Scientist: The target is a DUF669 domain-containing protein from Balneolales: MALIIKEEKIEYPLAPDGLLDALLVDVVDLGELDTPWGPKHKLSLVFELEDTDSEGKHFIVTKRYTWSLNEKSNLRKDLERWRGSKFSGDELESGVDMEAFIGLNATLFISHNESEEHGKTFANIETILPRKKNNKVVFYDLKASGDYTRVVERENYKEPEEYAAEMNGAS

The starting nanobody, numbered sequentially like the target, is: QLQLVESGGGLVQAGGSLRLSCTASGSVITMGWFRQGPGKEREFVAVINWSDGSTYYVDSVKGRFTISRDNAKNTLYLQMNSLKSEDTAVYYCAAIQKRGGRRSVYWGKGTRVTVSS

Modelled complex:
Amino acid sequence: MALIIKEEKIEYPLAPDGLLDALLVDVVDLGELDTPWGPKHKLSLVFELEDTDSEGKHFIVTKRYTWSLNEKSNLRKDLERWRGSKFSGDELESGVDMEAFIGLNATLFISHNESEEHGKTFANIETILPRKKNNKVVFYDLKASGDYTRVVERENYKEPEEYAAEMNGAS
Amino acid sequence: QLQLVESGGGLVQAGGSLRLSCTASGSVITMGWFRQGPGKEREFVAVINWSDGSTYYVDSVKGRFTISRDNAKNTLYLQMNSLKSEDTAVYYCAAIQKRGGRRSVYWGKGTRVTVSS
């Protein structure tokens, strides 16, 4: 008998725009989602900011990608810029472990954009950069605060296939 | 509110140089350059943090481009050397202003750089 867990949508407070220090706290498999370009396997990177909101909770900001490391993919470009090096042929052949990026510090250039449909403001990650202090890269100085719970650890967790079916069926 | 005025774009032969300028009308905590080539998404070029002087460049411009500032003139520069056709784009100045604890990002109108072979 399967235990049914209802999905709970979490809306995060609007993160500040600017150049903001952060760390990766989650990599979320979104499954195969319908797009105007056909079904695409999607991934979400989840960053926790050093900055806190008015209640002392750290801001969360996300960026969604097609899960591909082909030469022209946005995911590959962003990961290579962030880690500071190109993936080798050996790494690409054996596969890149996205979990290995959990905890890696970043500096995010965040802008505020308005949604076309509703005029609602959202935080957009314009670029993901290595975190630097005094022009030196720092990797792990910021630590996760515990404010964020990884999706796979939540009681309402849904497998990527189940999540994707619900999103593709929504009209 | 905060106004950003770029200048210095133009037509230049491959291997040549240009210097872009961006003057901000008020105080800033960060300034940087983005660019958008024909049929491409806007991409990061370089940024400088005003407080600690940290800089970052996209790999494709390292060693060729230098970001700098003149605090007295409230002006950001981008020295572009050894220009390539792939550098052809509209270059946008971006600045972050902090007022009353709130940060805001402002964008310039852009300056066009065309690199001919």

Colleague: All structures and effects on binding here come from computation, not from experiment.

Scientist: What does the first step, S54H with A94M in the binder, do?

Colleague: The model makes it far less likely to bind. S54 touches target K132 and hydrogen-bonds to the N135 backbone, while A94 rests against target F109. The variant cannot be placed reliably, so neither replacement can be singled out.

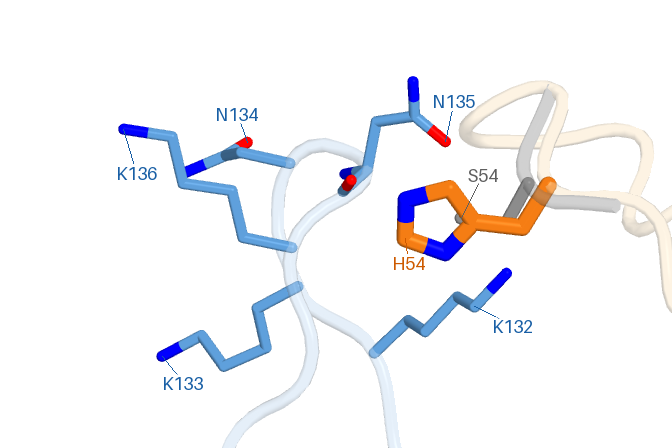
S54H near target K132 and N135, with the old side chain gray, the new one orange and target residues blue. Each close-up shows one of several predicted models, with close polar atoms joined by dashes; the description keeps to bonds found in a majority of the models.

Scientist: What about R103Y with S104R?

Colleague: Predicted binding becomes much less likely. R103 forms a salt bridge with target D51, and the S104 backbone bonds to target D17. No dependable structure emerges, but losing the charge at 103 is a plausible cost.

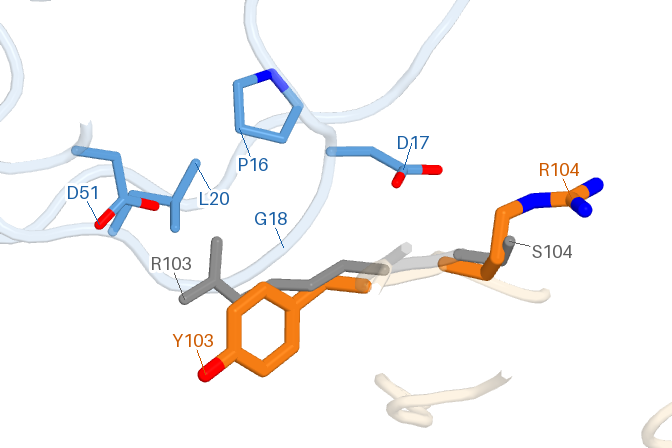
R103Y and S104R beside target D17, L20 and D51.

Scientist: And T30R, S54D and R103F together?

Colleague: That design is far less likely to bind, by the model. T30 only grazes target L19, whereas S54 bonds to target N135 and R103 pairs with target D51. Phenylalanine cannot make that salt bridge, though the new contacts are too uncertain to apportion blame.

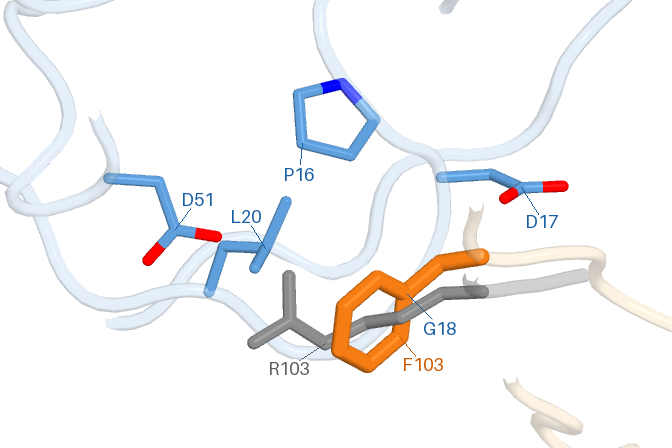
R103F laid onto the earlier design's pose, near target L20 and D51.

Scientist: How do S54N and V105T fare?

Colleague: The modelled chance of binding hardly changes, so the starting design remains the baseline. T105 gives up target F109 but adds hydrogen bonds to target D17 and the H112 backbone. N54 keeps touching target K132 but lacks the bond to N135. Gains and losses may cancel.

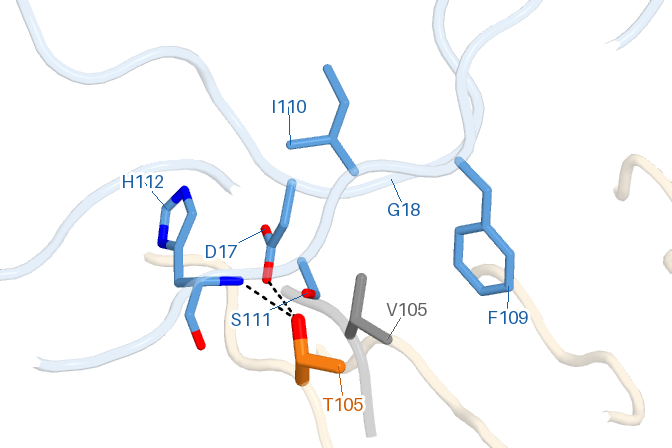
V105T among target D17, F109, S111 and H112.

Scientist: Suppose the replacements are I96L and V105Y?

Colleague: Binding is predicted to be less likely. L96 keeps target G18 but loses L19 and F109, and Y105 lacks valine's backbone bond to target D17. The salt bridge from binder R42 to target E126 also disappears, suggesting that the new shapes shift the interface.

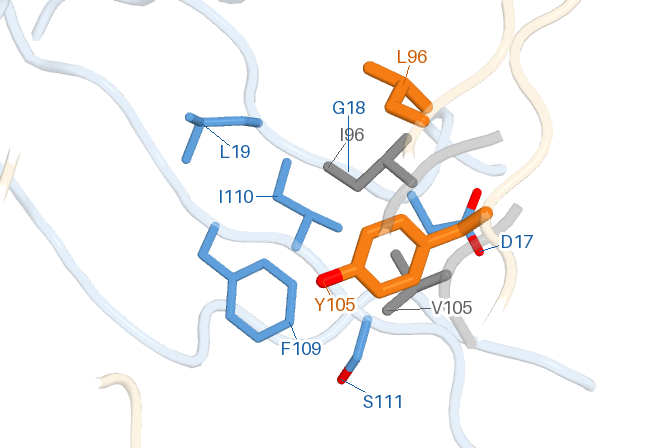
V105Y and I96L near target D17, G18, L19 and F109.

Scientist: And I96V alone?

Colleague: This one is more likely to bind in the model and becomes the baseline. Valine still lies against target G18 and F109, though it gives up L19, and binder A94 loses target F109. A smaller side chain with isoleucine's branching may fit more comfortably, but the contacts alone don't explain the gain.

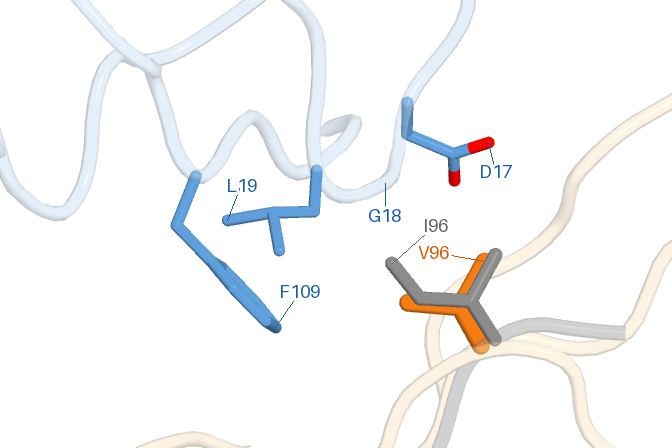
I96V beside target G18, L19 and F109.

Scientist: With V96 in place, what do N49M, S54L and T55W do?

Colleague: They leave it less likely to bind, by prediction. M49, like asparagine, only brushes target L19. L54 leans on target K132 and N135, but both 54 and 55 lose their hydrogen bonds to N135. Greasy contact seems a poor substitute along this polar loop.

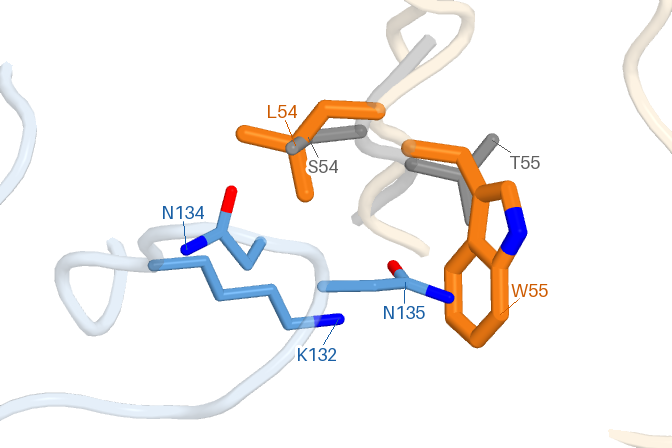
S54L and T55W near target K132, N134 and N135.

Scientist: What about R103Y by itself?

Colleague: The computed likelihood of binding drops sharply. Tyrosine still touches target D17 but loses L20 and the D51 salt bridge, and binder T55 loses its bond to target N135. This isolated replacement suggests that arginine's reach and positive charge matter.

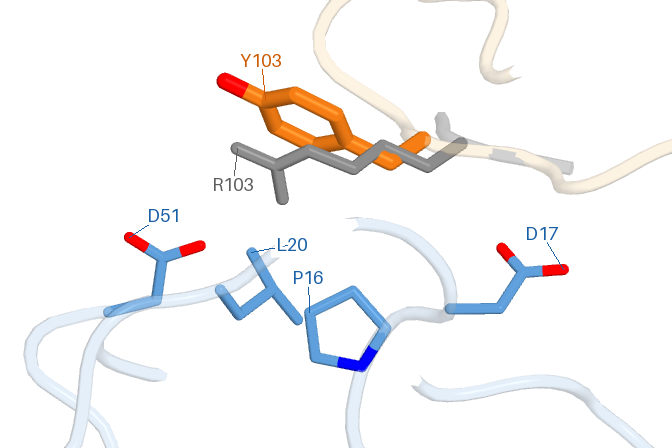
R103Y with target D17, L20 and D51.

Scientist: The next step pairs T30L with T55V. What happens?

Colleague: The model finds binding far less likely. In the baseline, T30 sits against target L19, and the T55 backbone bonds to target K132 and N135. With no trustworthy arrangement for the variant, the cause stays open.

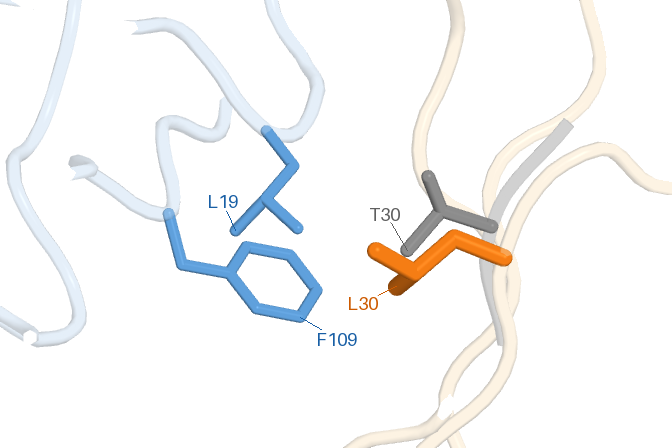
T30L near target L19 and F109.

Scientist: How about V47Y, R103I and V105Y?

Colleague: It is much less likely to bind, according to the model, and its placement is unresolved. Both valines contact target F109, where tyrosines might be crowded, and isoleucine cannot replace arginine's pairing with target D51.

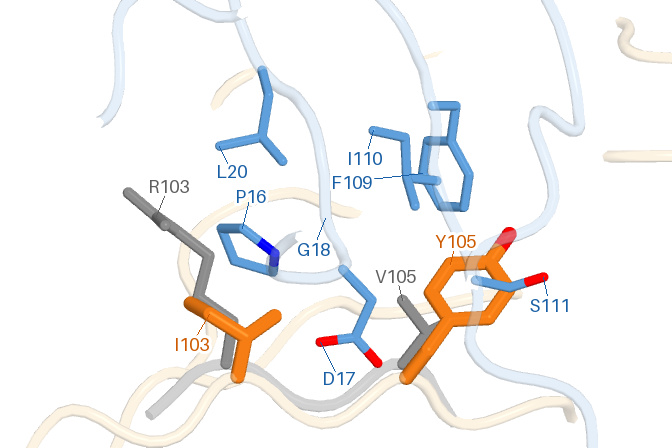
V105Y and R103I laid onto the earlier design's pose, near target D17, L20 and F109.

Scientist: And S54N with T55I?

Colleague: Together they make predicted binding more likely, and both join the baseline. N54 keeps serine's bond to the target's N135 backbone, adds one to the K132 backbone and nestles against that lysine. I55 preserves the backbone bonds to both target residues. Asparagine's longer polar side chain may help, but it brings no net gain alongside V105T, so credit belongs to the pair.

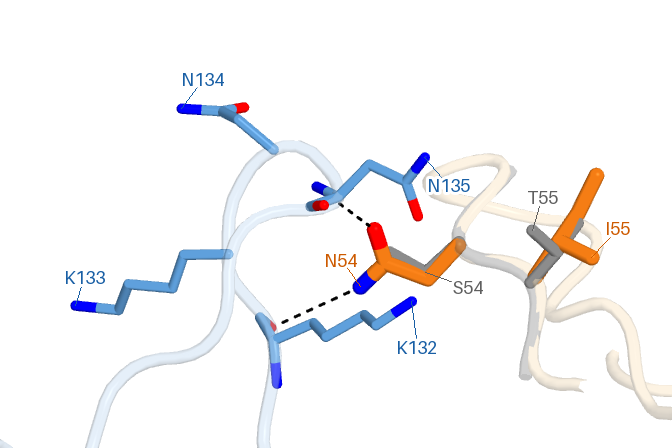
S54N and T55I along target K132 to N135.

Scientist: What does Y56Q do to that design?

Colleague: It becomes far less likely to bind, by the model. Glutamine still touches target L129 and K132 and bonds to the P130 backbone, but tyrosine's packing against that proline goes. Neighboring binder I55 also loses its bonds to target K132 and N135. The ring probably holds this stretch against the target loop.

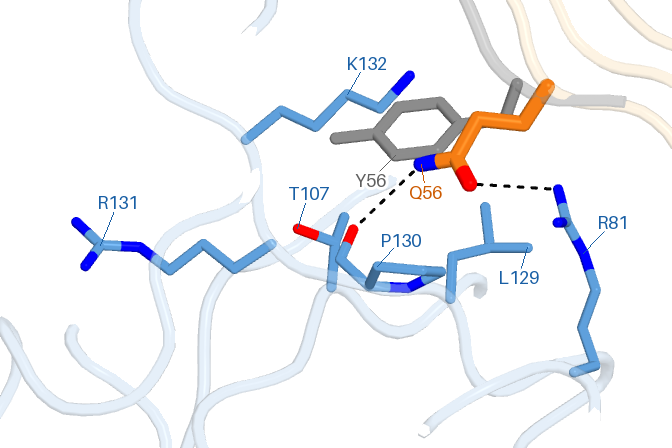
Y56Q beside target L129, P130 and K132.

Scientist: What comes of N49R, R99L and S104T?

Colleague: The prediction is that binding is more likely, so all three enter the baseline. Where asparagine simply touches target L19, R49 also bonds to its backbone and forms a salt bridge with target D21. Binder G53 and Y56 gain bonds to target N135 and P130, respectively. Before and after, position 99 has no lasting contact and 104 only skims target D17. R49 is thus the likeliest contributor, though no variant isolates it.

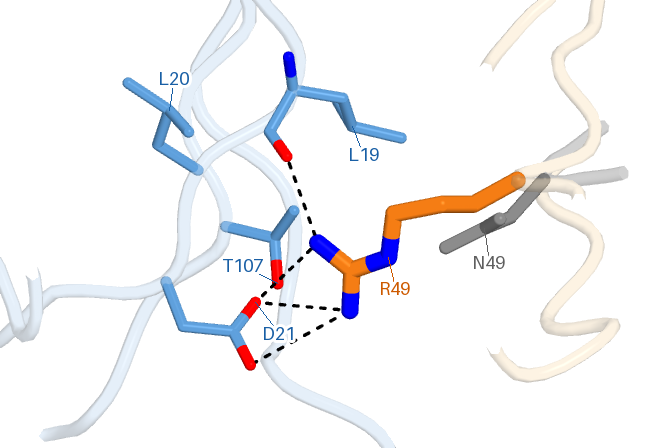
N49R near target L19 and D21.

Scientist: And T30L with I55H?

Colleague: Modelled binding is far less likely, with no reliable complex to inspect. The baseline has T30 against target L19 and the I55 backbone bonded to target K132 and N135. Leucine may fit poorly at 30, but both of its appearances come with a change at 55.

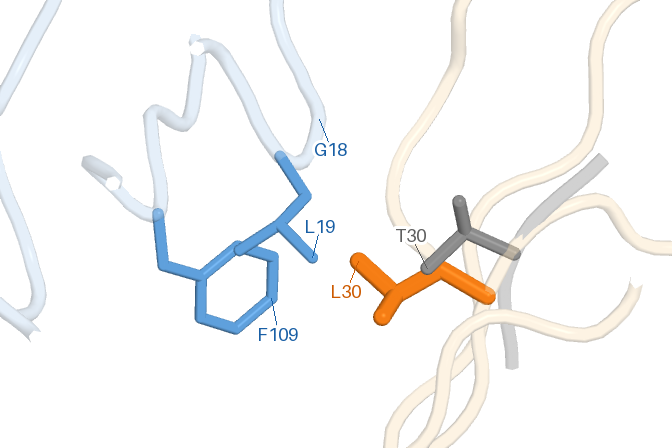
T30L beside target G18, L19 and F109.

Scientist: What about R49I, N54E and Y56Q?

Colleague: The model rates this as much less likely to bind. I49 loses steady contact, including the salt bridge to target D21. E54 holds target N135 but lets go of K132, and Q56 loses tyrosine's contacts with target T107. Backbone bonds from binder G53 and I55 vanish too, partly echoing Y56Q alone.

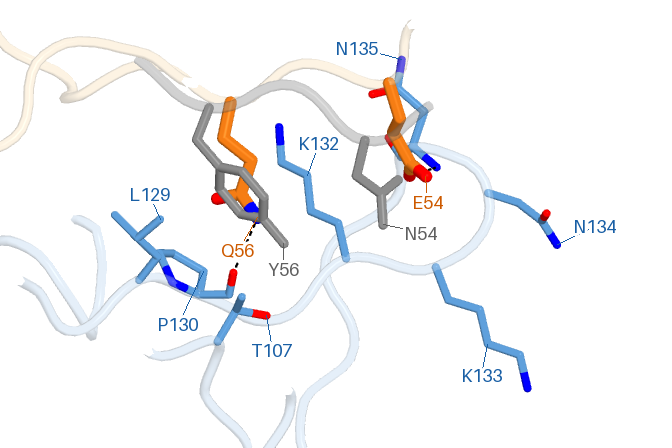
Y56Q and N54E near target T107, P130, K132 and N135.

Scientist: And I55W, Y56V and T104Y?

Colleague: Binding is far less likely in the prediction, and the new contacts cannot be read with confidence. Valine lacks the ring and hydroxyl with which Y56 engages target T107, L129, P130 and K132. That may be the cost, although added bulk at 55 or 104 could contribute.

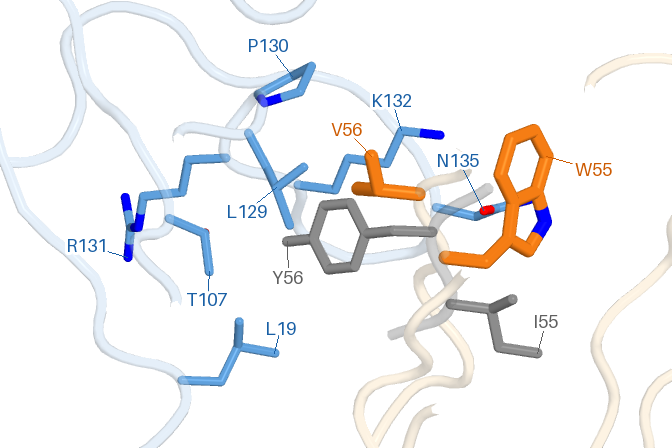
Y56V and I55W among target T107, L129, K132 and N135.

Scientist: Which design comes out best overall?

Colleague: The one carrying N49R, S54N, T55I, I96V, R99L and S104T. By the model it is far more likely to bind than the start, and its interface is confidently predicted.

Its sequence is: QLQLVESGGGLVQAGGSLRLSCTASGSVITMGWFRQGPGKEREFVAVIRWSDGNIYYVDSVKGRFTISRDNAKNTLYLQMNSLKSEDTAVYYCAAVQKLGGRRTVYWGKGTRVTVSS

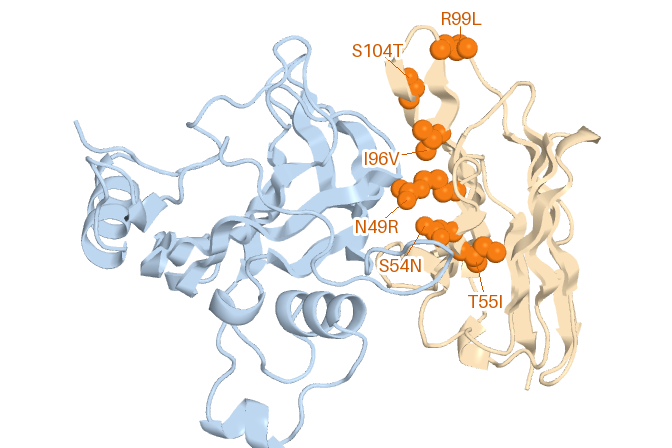
The final complex, with the target pale blue, the binder pale orange and side chains that differ from the start as orange spheres.

Scientist: So what does this target want from a binder?

Colleague: The predictions favor arginine at binder 103 for target D51 and tyrosine at 56 against target L129, P130 and K132. Single replacements support both, as well as valine at 96 against target G18 and F109. With less direct evidence, they favor arginine at 49 for target D21, and asparagine at 54 with isoleucine at 55 to hydrogen-bond along the target's K132 to N135 loop.

Binder V105 links target D17 and F109. Binder F34, F44 and W107 supply aromatic packing and R42 pairs with target E126, although those four are never varied.

The predictions argue against removing the charge at 103 or the ring at 56. Leucine at 30, tryptophan at 55 and tyrosine at 105 also warrant caution, though each appears only in combination with other replacements.